# Designing a minibinder for a DUF4352 domain-containing protein

The target is a DUF4352 domain-containing protein from Desulfobulbaceae bacterium BRH_c16a.

Target sequence: MKKVITALLAILFLASQYGFASEIKVSTLEDSIMKRDSGNVWISLKATVTNNGSSPRVAVPVQAVDENNHTMKNFGLKGTIPPGATGELVGSIPVSEHEFKKIKKWQVAE

Starting binder: SIIEELKKLAIDLAKNYSDPEIVQIKIQKYFEDHNEEFKNQGFSDKEIIGYEALLMWLVDDEYEKIKKEQENQ

Computed backbone of the complex, before any changes:
């Protein structure tokens, strides 16, 4: 079950102003530790995205939530996927060790 | 406007920093520092995330402009 309706609201706002992709489907979202450096844990985020819009610029709003599902961190995972194509978006974001210990999961923002 | 502020910030980030990790740290700090201000202006969480993605795209665009200028010198 992959619903991206609420993630599309932020993207629709961007598309109305800058021609970013207005309709995407996110089929997977993966997170992993890339490295630890100077008190930061760098998280690699990878999303598989189908671009049903007309612009090759796509962004997926992603968030980290704690055990109570409160948002701890927001991230705009962006990239280029030709209209009509499915591709992978990859990005990374630093979190503190304190934040990392509290993060329950990374998810597409609703 | 928020768009003009983000454009100015993107120019500054691209001009002063070449390390993408440093830029990402500064982008995250900017949005964390201004989160309450944005919410008080009526921006939803999703709009704020959208503006973060826009800033990241604007920085990429500025790097491409700088790269093209250097190739033409």
């Amino acid at each position: 079950m992959k619903k991206v309706i609420t993630a599309l609201l932020a993207i629709l706002f961007l598309a109305s102003q800058y021609g970013f992709a207005s309709e995407i489907k996110v089929s997977t979202l993966e997170d992993s530790i890339m490295k630890r450096d100077s008190g930061n844990v760098w998280i690699s985020l990878k999303a598989t995205v189908t671009n049903n819009g007309s612009s090759p610029r796509v962004a997926v709003p992603v968030q980290a939530v704690d055990e109570n599902n409160h948002t701890m961190k927001n991230f705009g995972l962006k990239g280029t996927i030709p209209p009509g194509a499915t591709g992978e978006l990859v990005g990374s974001i630093p979190v503190s060790e304190h934040e990392f210990k509290k993060i329950k999961k990374w998810q597409v923002a609703e | 406007s928020i768009i003009e502020e983000l454009k100015k910030l993107a120019i500054d980030l691209a001009k002063n920093y070449s390390d993408p990790e440093i830029v990402q740290i500064k982008i995250q700090k900017y949005f964390e520092d201004h989160n309450e201000e944005f919410k008080n202006q009526g921006f939803s969480d999703k709009e704020i995330i959208g503006y973060e993605a826009l800033l990241m795209w604007l920085v990429d665009d500025e790097y491409e402009k700088i790269k093209k200028e250097q190739e033409n010198q």

All structures and outcomes here are computed predictions, plausible but untested by experiment.

## Ala53→Val and Leu54→Tyr

Binder Ala53 only grazes target Ala59, Gly76 and Lys78, while Leu54 rests against target Leu14, Tyr18 and Phe20. Do larger side chains suit these third-helix positions?

Prediction: The pair is predicted to strengthen binding and becomes the working design. Val53 settles against all three of alanine's neighbors plus target Tyr18, probably filling spare room. Tyr54 lies against target Phe13 and Gln17. Either mutation could account for the gain.

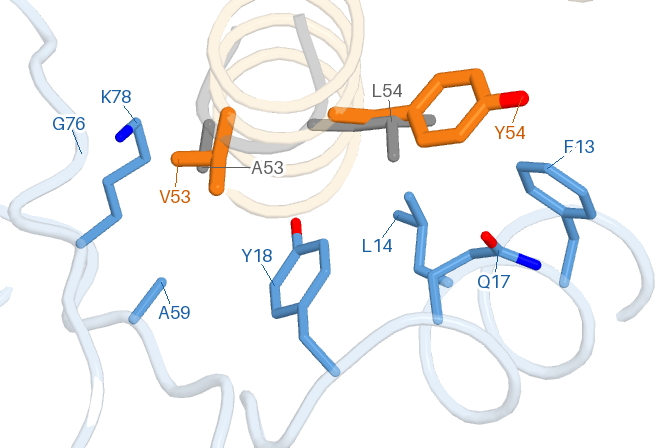
Ala53→Val and Leu54→Tyr near target Phe13, Gln17, Tyr18 and Ala59, with old side chains gray, new ones orange and target residues blue. In every panel, a dashed line is a polar contact in that particular model; a bond that most other predictions lack is treated as absent in the text.

## Glu47→Leu and Tyr54→Gln

Binder Glu47 touches the nonpolar target residues Ala7 and Ile11, and Tyr54 meets target Phe13 and Gln17. What if the first turns hydrophobic and the second loses its ring?

Prediction: The candidate scores level with the working design, which stays. Leu47 keeps the same partners, and Gln54 retains only target Gln17. Both positions may be tolerant, or the effects may cancel.

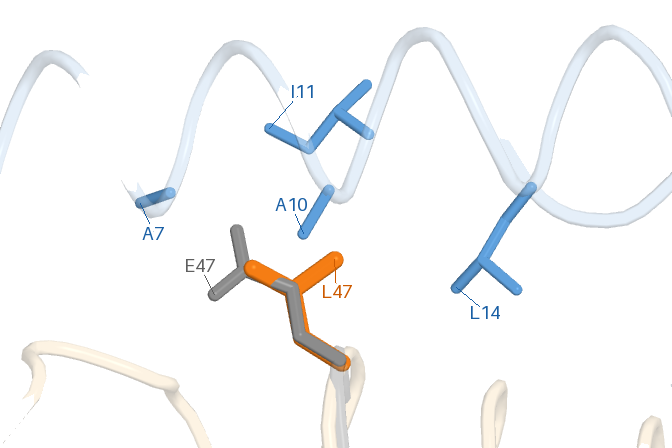
Glu47→Leu beside target Ala7, Ala10, Ile11 and Leu14.

## Ala10→Gly and Glu52→Met

Neither binder Ala10 nor Glu52 holds a steady contact with the target. Can mutations here matter?

Prediction: This candidate scores above the working design and replaces it. Met52 reaches target Phe75, while Gly10 makes no lasting contact. Binder Asp45 also gains hydrogen bonds to target Thr71 and Asn74. Flexible, nonpolar methionine suits an aromatic neighbor and is the likelier cause, though it is not tested alone.

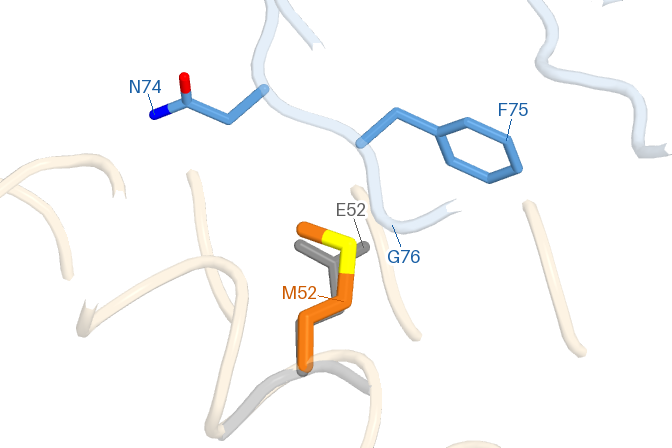
Glu52→Met beside target Asn74, Phe75 and Gly76.

## Asn40→Val and Gly50→Ala

Binder Asn40 brushes target Lys3, and the backbone of Gly50 hydrogen-bonds to target Tyr18. How do two small nonpolar replacements fare?

Prediction: The calculation sees little difference, so neither is kept. Ala50 preserves the hydrogen bond and touches target Phe20, while Val40 has no stable partner. A methyl group apparently fits at position 50, without clear benefit.

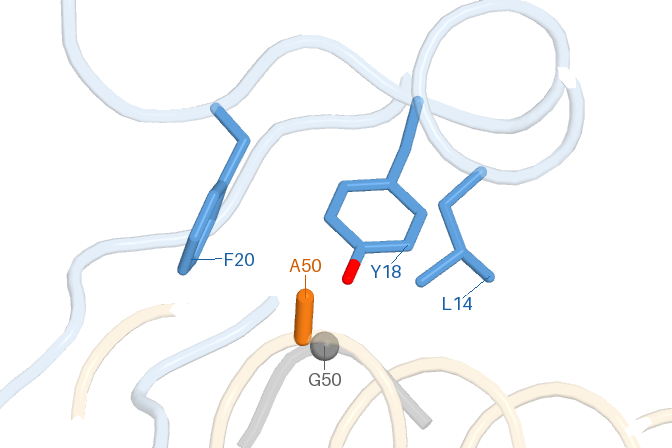
Gly50→Ala near target Leu14, Tyr18 and Phe20.

## Gln41→Met and Glu47→Gln

Binder Gln41 skims target Lys3 and Thr6, and Glu47 now lies along target Ala7, Ala10 and Ile11. Does making both less polar help?

Prediction: Predicted binding is essentially unchanged, and the working design stands. Met41 remains peripheral. Gln47 hydrogen-bonds to the backbone of target Ala7 but loses Ala10, suggesting that an extra hydrogen bond need not bring a net gain.

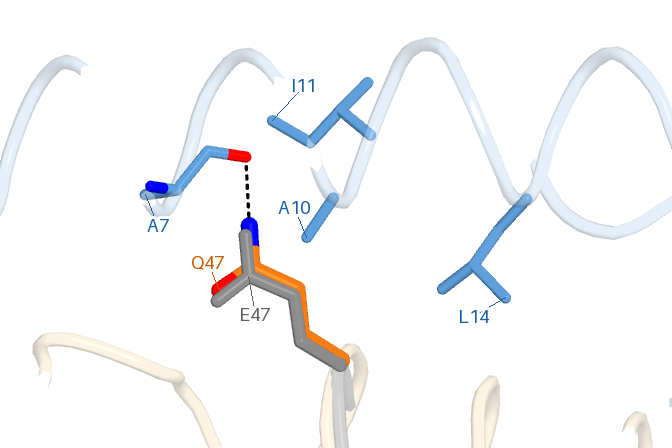
Glu47→Gln near target Ala7, Ala10 and Ile11.

## Ile3→Pro and Gln41→Met

Ile3, in the binder's first helix, leans on target Phe13, while Gln41 lies at the fringe by target Lys3 and Thr6. What does this pairing do?

Prediction: It is strongly disfavored by the calculation and is dropped. Pro3 loses target Phe13, and binder Gly50 loses its hydrogen bond to target Tyr18. Since Met41 was tolerated in the previous candidate, proline is the likely cause, removing a hydrophobic contact and perhaps disturbing the helix.

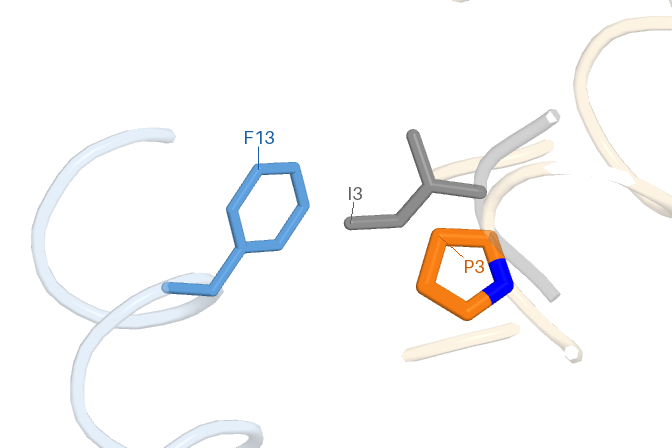
Ile3→Pro beside target Phe13.

## Ile25→Thr and Met52→Gln

Binder Ile25 sits against target Trp42 and Pro94, and Met52 against target Phe75. Can polar side chains do these jobs?

Prediction: The mutations are predicted to weaken binding and are set aside. Both new residues make only glancing contact, and binder Asp45 loses its hydrogen bonds. These target rings probably prefer nonpolar partners, though the two effects cannot be separated.

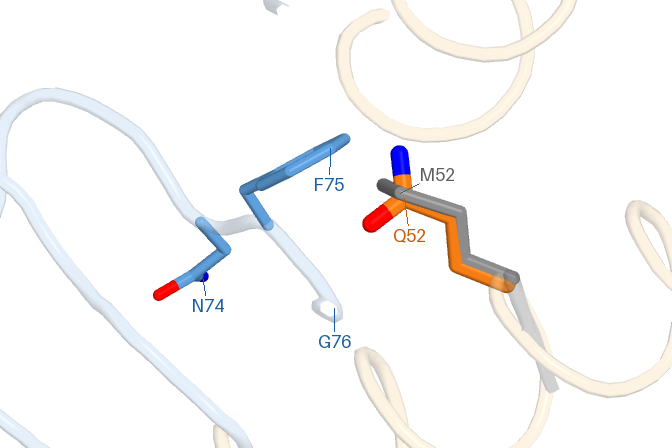
Met52→Gln near target Asn74, Phe75 and Gly76.

## Gln24→Glu and Glu47→Gln

Binder Gln24 touches target Trp42, and Glu47 touches target Ala7, Ala10 and Ile11. Does moving a negative charge between them matter?

Prediction: The result is a near tie, leaving the working design in place. Glu24 still meets target Trp42, and Gln47 keeps its partners while hydrogen-bonding to the target Ala7 backbone. Charge seems unimportant at both positions.

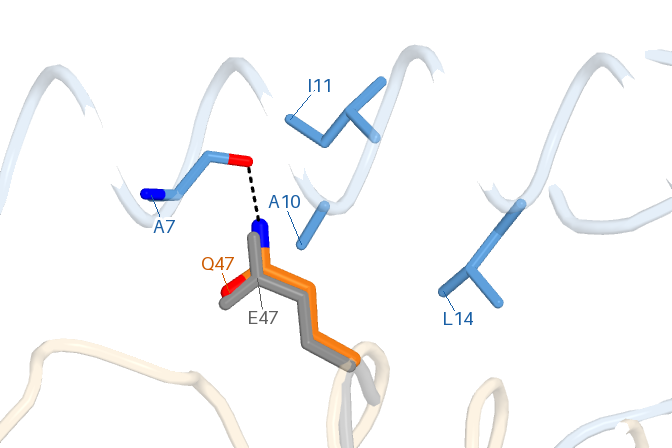
Glu47→Gln alongside target Ala7, Ala10, Ile11 and Leu14.

## Gln28→Ile and Tyr51→Val

Binder Gln28 hydrogen-bonds to the backbone of target Asn74 and touches target Ile93. Tyr51 spans target Ala10, Phe13 and Leu14. Will branched hydrophobic residues serve?

Prediction: The candidate scores far below the working design and is discarded. Ile28 touches target Phe75 and Ile93, but its side chain cannot hydrogen-bond. Val51 reaches only target Ile11, probably too short to cover that helix as tyrosine does. Either loss could matter.

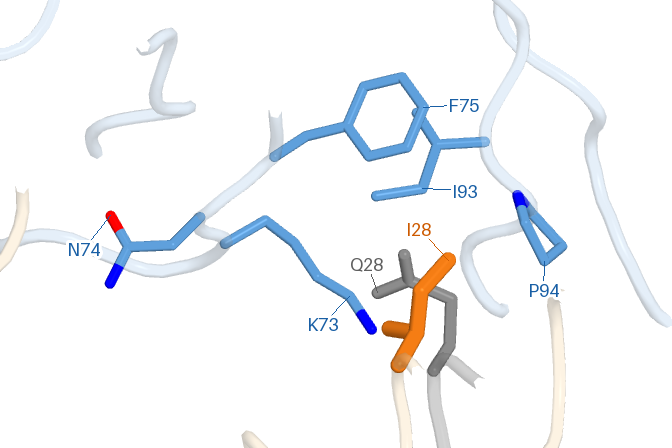
Gln28→Ile near target Asn74, Phe75 and Ile93.

## Gln24→Glu and Lys65→Arg

Binder Gln24 rests on target Trp42, while Lys65 has no regular target partner. What comes of two conservative swaps?

Prediction: They are neither favored nor disfavored, and are not adopted. Glu24 maintains the contact and Arg65 gains none, consistent with similar side chains filling the same roles.

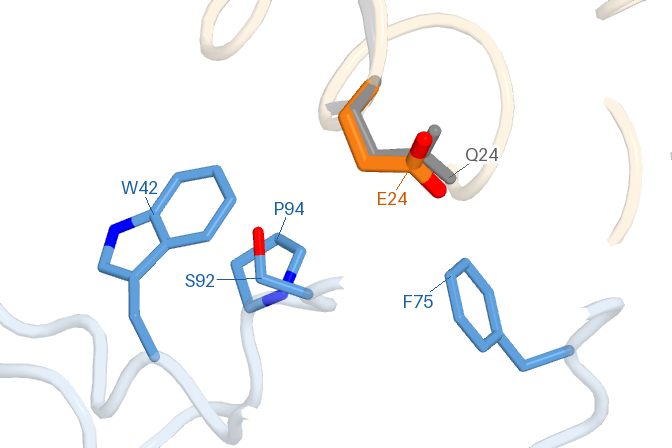
Gln24→Glu near target Trp42 and Pro94.

## Gln24→Ile and Ile49→Tyr

Binder Gln24 adjoins target Trp42, and Ile49 nestles among target Pro61, Asn74 and Phe75. How do a branched chain and a ring fare here?

Prediction: Binding is predicted to weaken sharply, and the pair is rejected. The binder cannot be placed reliably, so no contacts explain the result. Tyrosine may be too bulky for position 49, but Ile24 could also contribute.

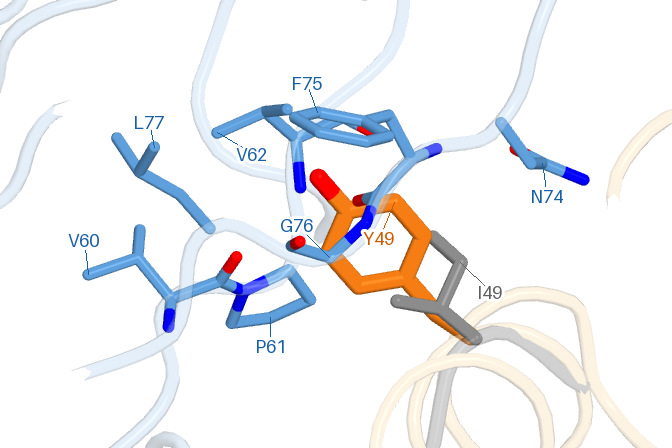
Ile49→Tyr laid onto the working design's pose, near target Pro61, Asn74 and Phe75.

## Gln24→Tyr and Val53→Asn

Binder Gln24 contacts target Trp42, while Val53 fits among target Tyr18, Ala59, Gly76 and Lys78. What if one turns aromatic and the other polar?

Prediction: The calculation heavily disfavors the pair, which is left behind. The binder adopts a different pose, with Tyr24 grazing target Lys78 and Asn53 against target Leu77 and Gly91. An amide may suit valine's snug site poorly, though the shift obscures each mutation's role.

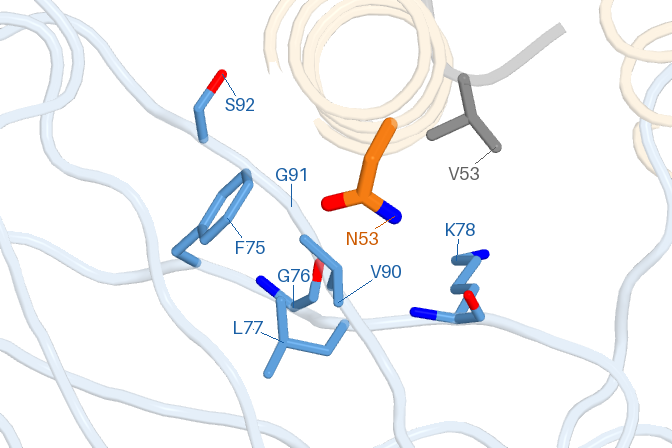
Val53→Asn with target Gly76, Leu77, Lys78 and Gly91.

## Gln28→Glu and Asn40→Tyr

Binder Gln28 hydrogen-bonds to the target Asn74 backbone and touches target Ile93, while Asn40 only just reaches target Lys3. How are an acid and a ring received?

Prediction: This candidate scores below the working design, which is retained. Glu28 touches target Ile93 and Pro94 but loses the hydrogen bond, plausibly because a carboxylate cannot donate one. Tyr40 remains marginal, making position 28 the likelier cause.

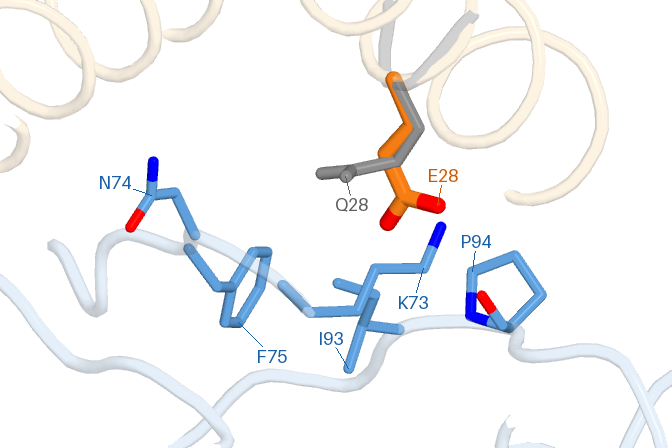
Gln28→Glu near target Asn74, Ile93 and Pro94.

## Gln24→Trp and Phe43→Val

Binder Gln24 lies by target Trp42, and Phe43, in a loop, covers target Thr6 and Ala10. What follows from adding one aromatic side chain and removing another?

Prediction: A large loss of binding is predicted, so neither is carried forward. Trp24 meets target Phe75, Ile93 and Pro94 instead of Trp42. Val43 loses contact, and binder Glu47 and Tyr51 shed contacts with the same target helix. Phe43 may steady that region, although Trp24 could share responsibility.

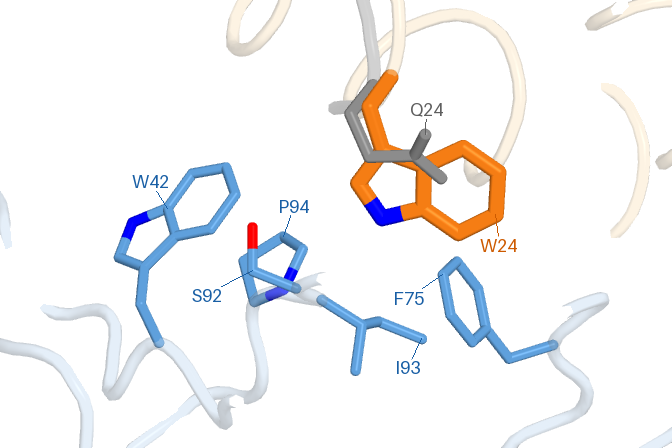
Gln24→Trp among target Trp42, Phe75, Ile93 and Pro94.

## Asp45→Phe and Lys46→Arg

Binder Asp45 hydrogen-bonds to target Thr71 and Asn74, and Lys46 touches target Phe20, Ala21, Pro61 and Glu110. Do larger residues suit these neighbors?

Prediction: The pair scores far below the working design and is dropped. No trustworthy arrangement emerges, leaving the cause uncertain. Phenylalanine cannot reproduce aspartate's hydrogen bonds, and arginine's broader tip might crowd its site.

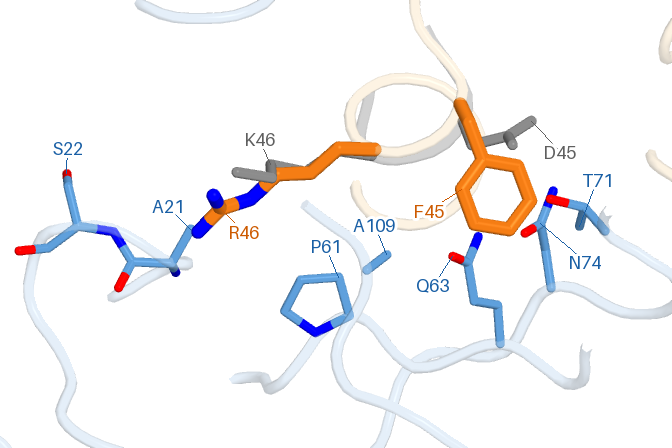
Asp45→Phe and Lys46→Arg laid onto the working design's pose, near target Ala21, Pro61, Thr71 and Asn74.

## Ile49→Phe and Met52→Gln

Binder Ile49 and Met52 both touch target Phe75, with Ile49 also meeting target Pro61 and Asn74. How does this patch take a ring and an amide?

Prediction: The candidate is strongly disfavored and is not kept. Phe49 shifts to target Ala59, Val60, Pro61 and Gly76, Gln52 makes only faint contact, and binder Asp45 loses its hydrogen bonds. The earlier Gln52 candidate fell less far, suggesting that bulk at position 49 adds a penalty.

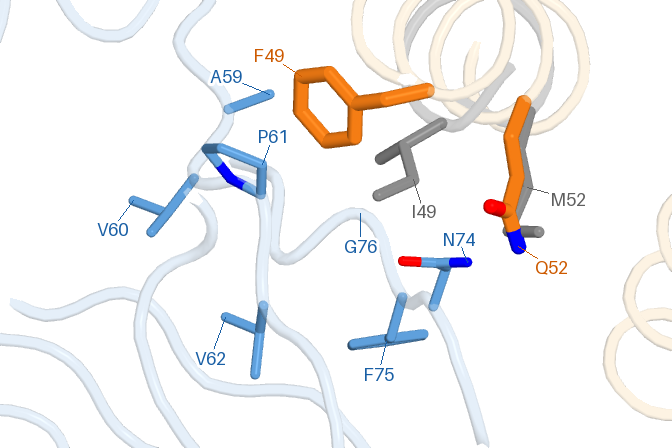
Ile49→Phe and Met52→Gln near target Ala59, Pro61, Asn74 and Phe75.

## Asp45→Glu and Tyr54→Phe

Binder Asp45 hydrogen-bonds to target Thr71 and Asn74, and Tyr54 lies against target Phe13 and Gln17. Does adding a methylene and removing a hydroxyl register?

Prediction: These mutations are predicted to weaken binding greatly and are discarded. The binder's placement is too uncertain to read contacts. Because position 54 tolerated glutamine earlier, glutamate's extra length at position 45 is the stronger suspect, though unproven.

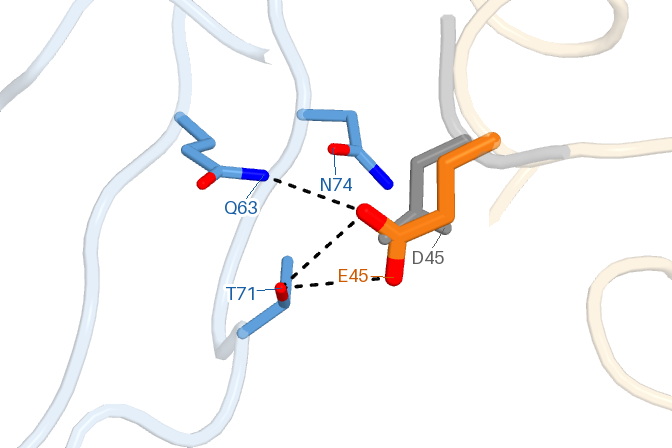
Asp45→Glu laid onto the working design's pose, near target Gln63, Thr71 and Asn74.

## The final design

The best design carries Ala10→Gly, Glu52→Met, Ala53→Val and Leu54→Tyr. It scores far above the starting binder, with a confidently modelled interface.

Final binder: SIIEELKKLGIDLAKNYSDPEIVQIKIQKYFEDHNEEFKNQGFSDKEIIGYMVYLMWLVDDEYEKIKKEQENQ

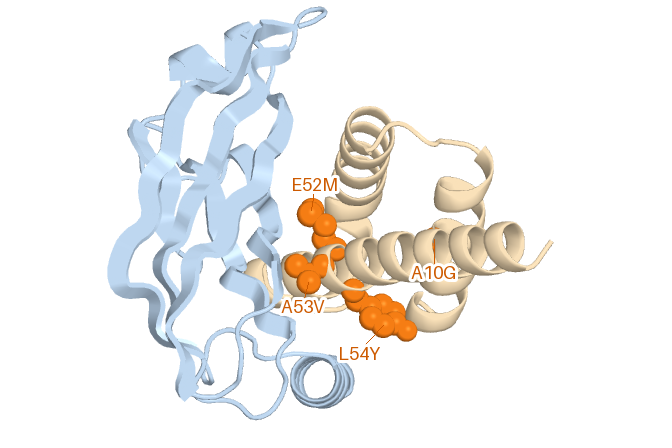
The final complex, with the target pale blue, the binder pale orange and side chains that differ from the start as orange spheres.

## What this target wants

The predictions favor moderately sized nonpolar side chains against the target's strands: binder Ile49 and Met52 at target Phe75, Val53 by target Ala59 and Gly76, and Ile25 at target Trp42 and Pro94. Along the target helix bearing Ala10 and Phe13, they favor keeping binder Ile3 and the broad rings of Phe43 and Tyr51.

Among polar contacts, they favor binder Gln28 and the short Asp45, both hydrogen-bonded to target Asn74. Salt bridges from binder Glu21, Glu32, Asp60 and Asp61 to target Lys35, Lys73, Lys78 and Arg57, respectively, are modelled but never tested by mutation. Binder positions 41, 47 and 65 appear forgiving, and position 24 accepts glutamine or glutamate.

The predictions argue against proline at binder position 3, rings at 49, large hydrophobic residues at 24, polar residues at 25, 52 or 53, shrinking 43 or 51, and replacing Gln28 or Asp45. Because every candidate pairs two mutations, these single-position preferences remain inferences.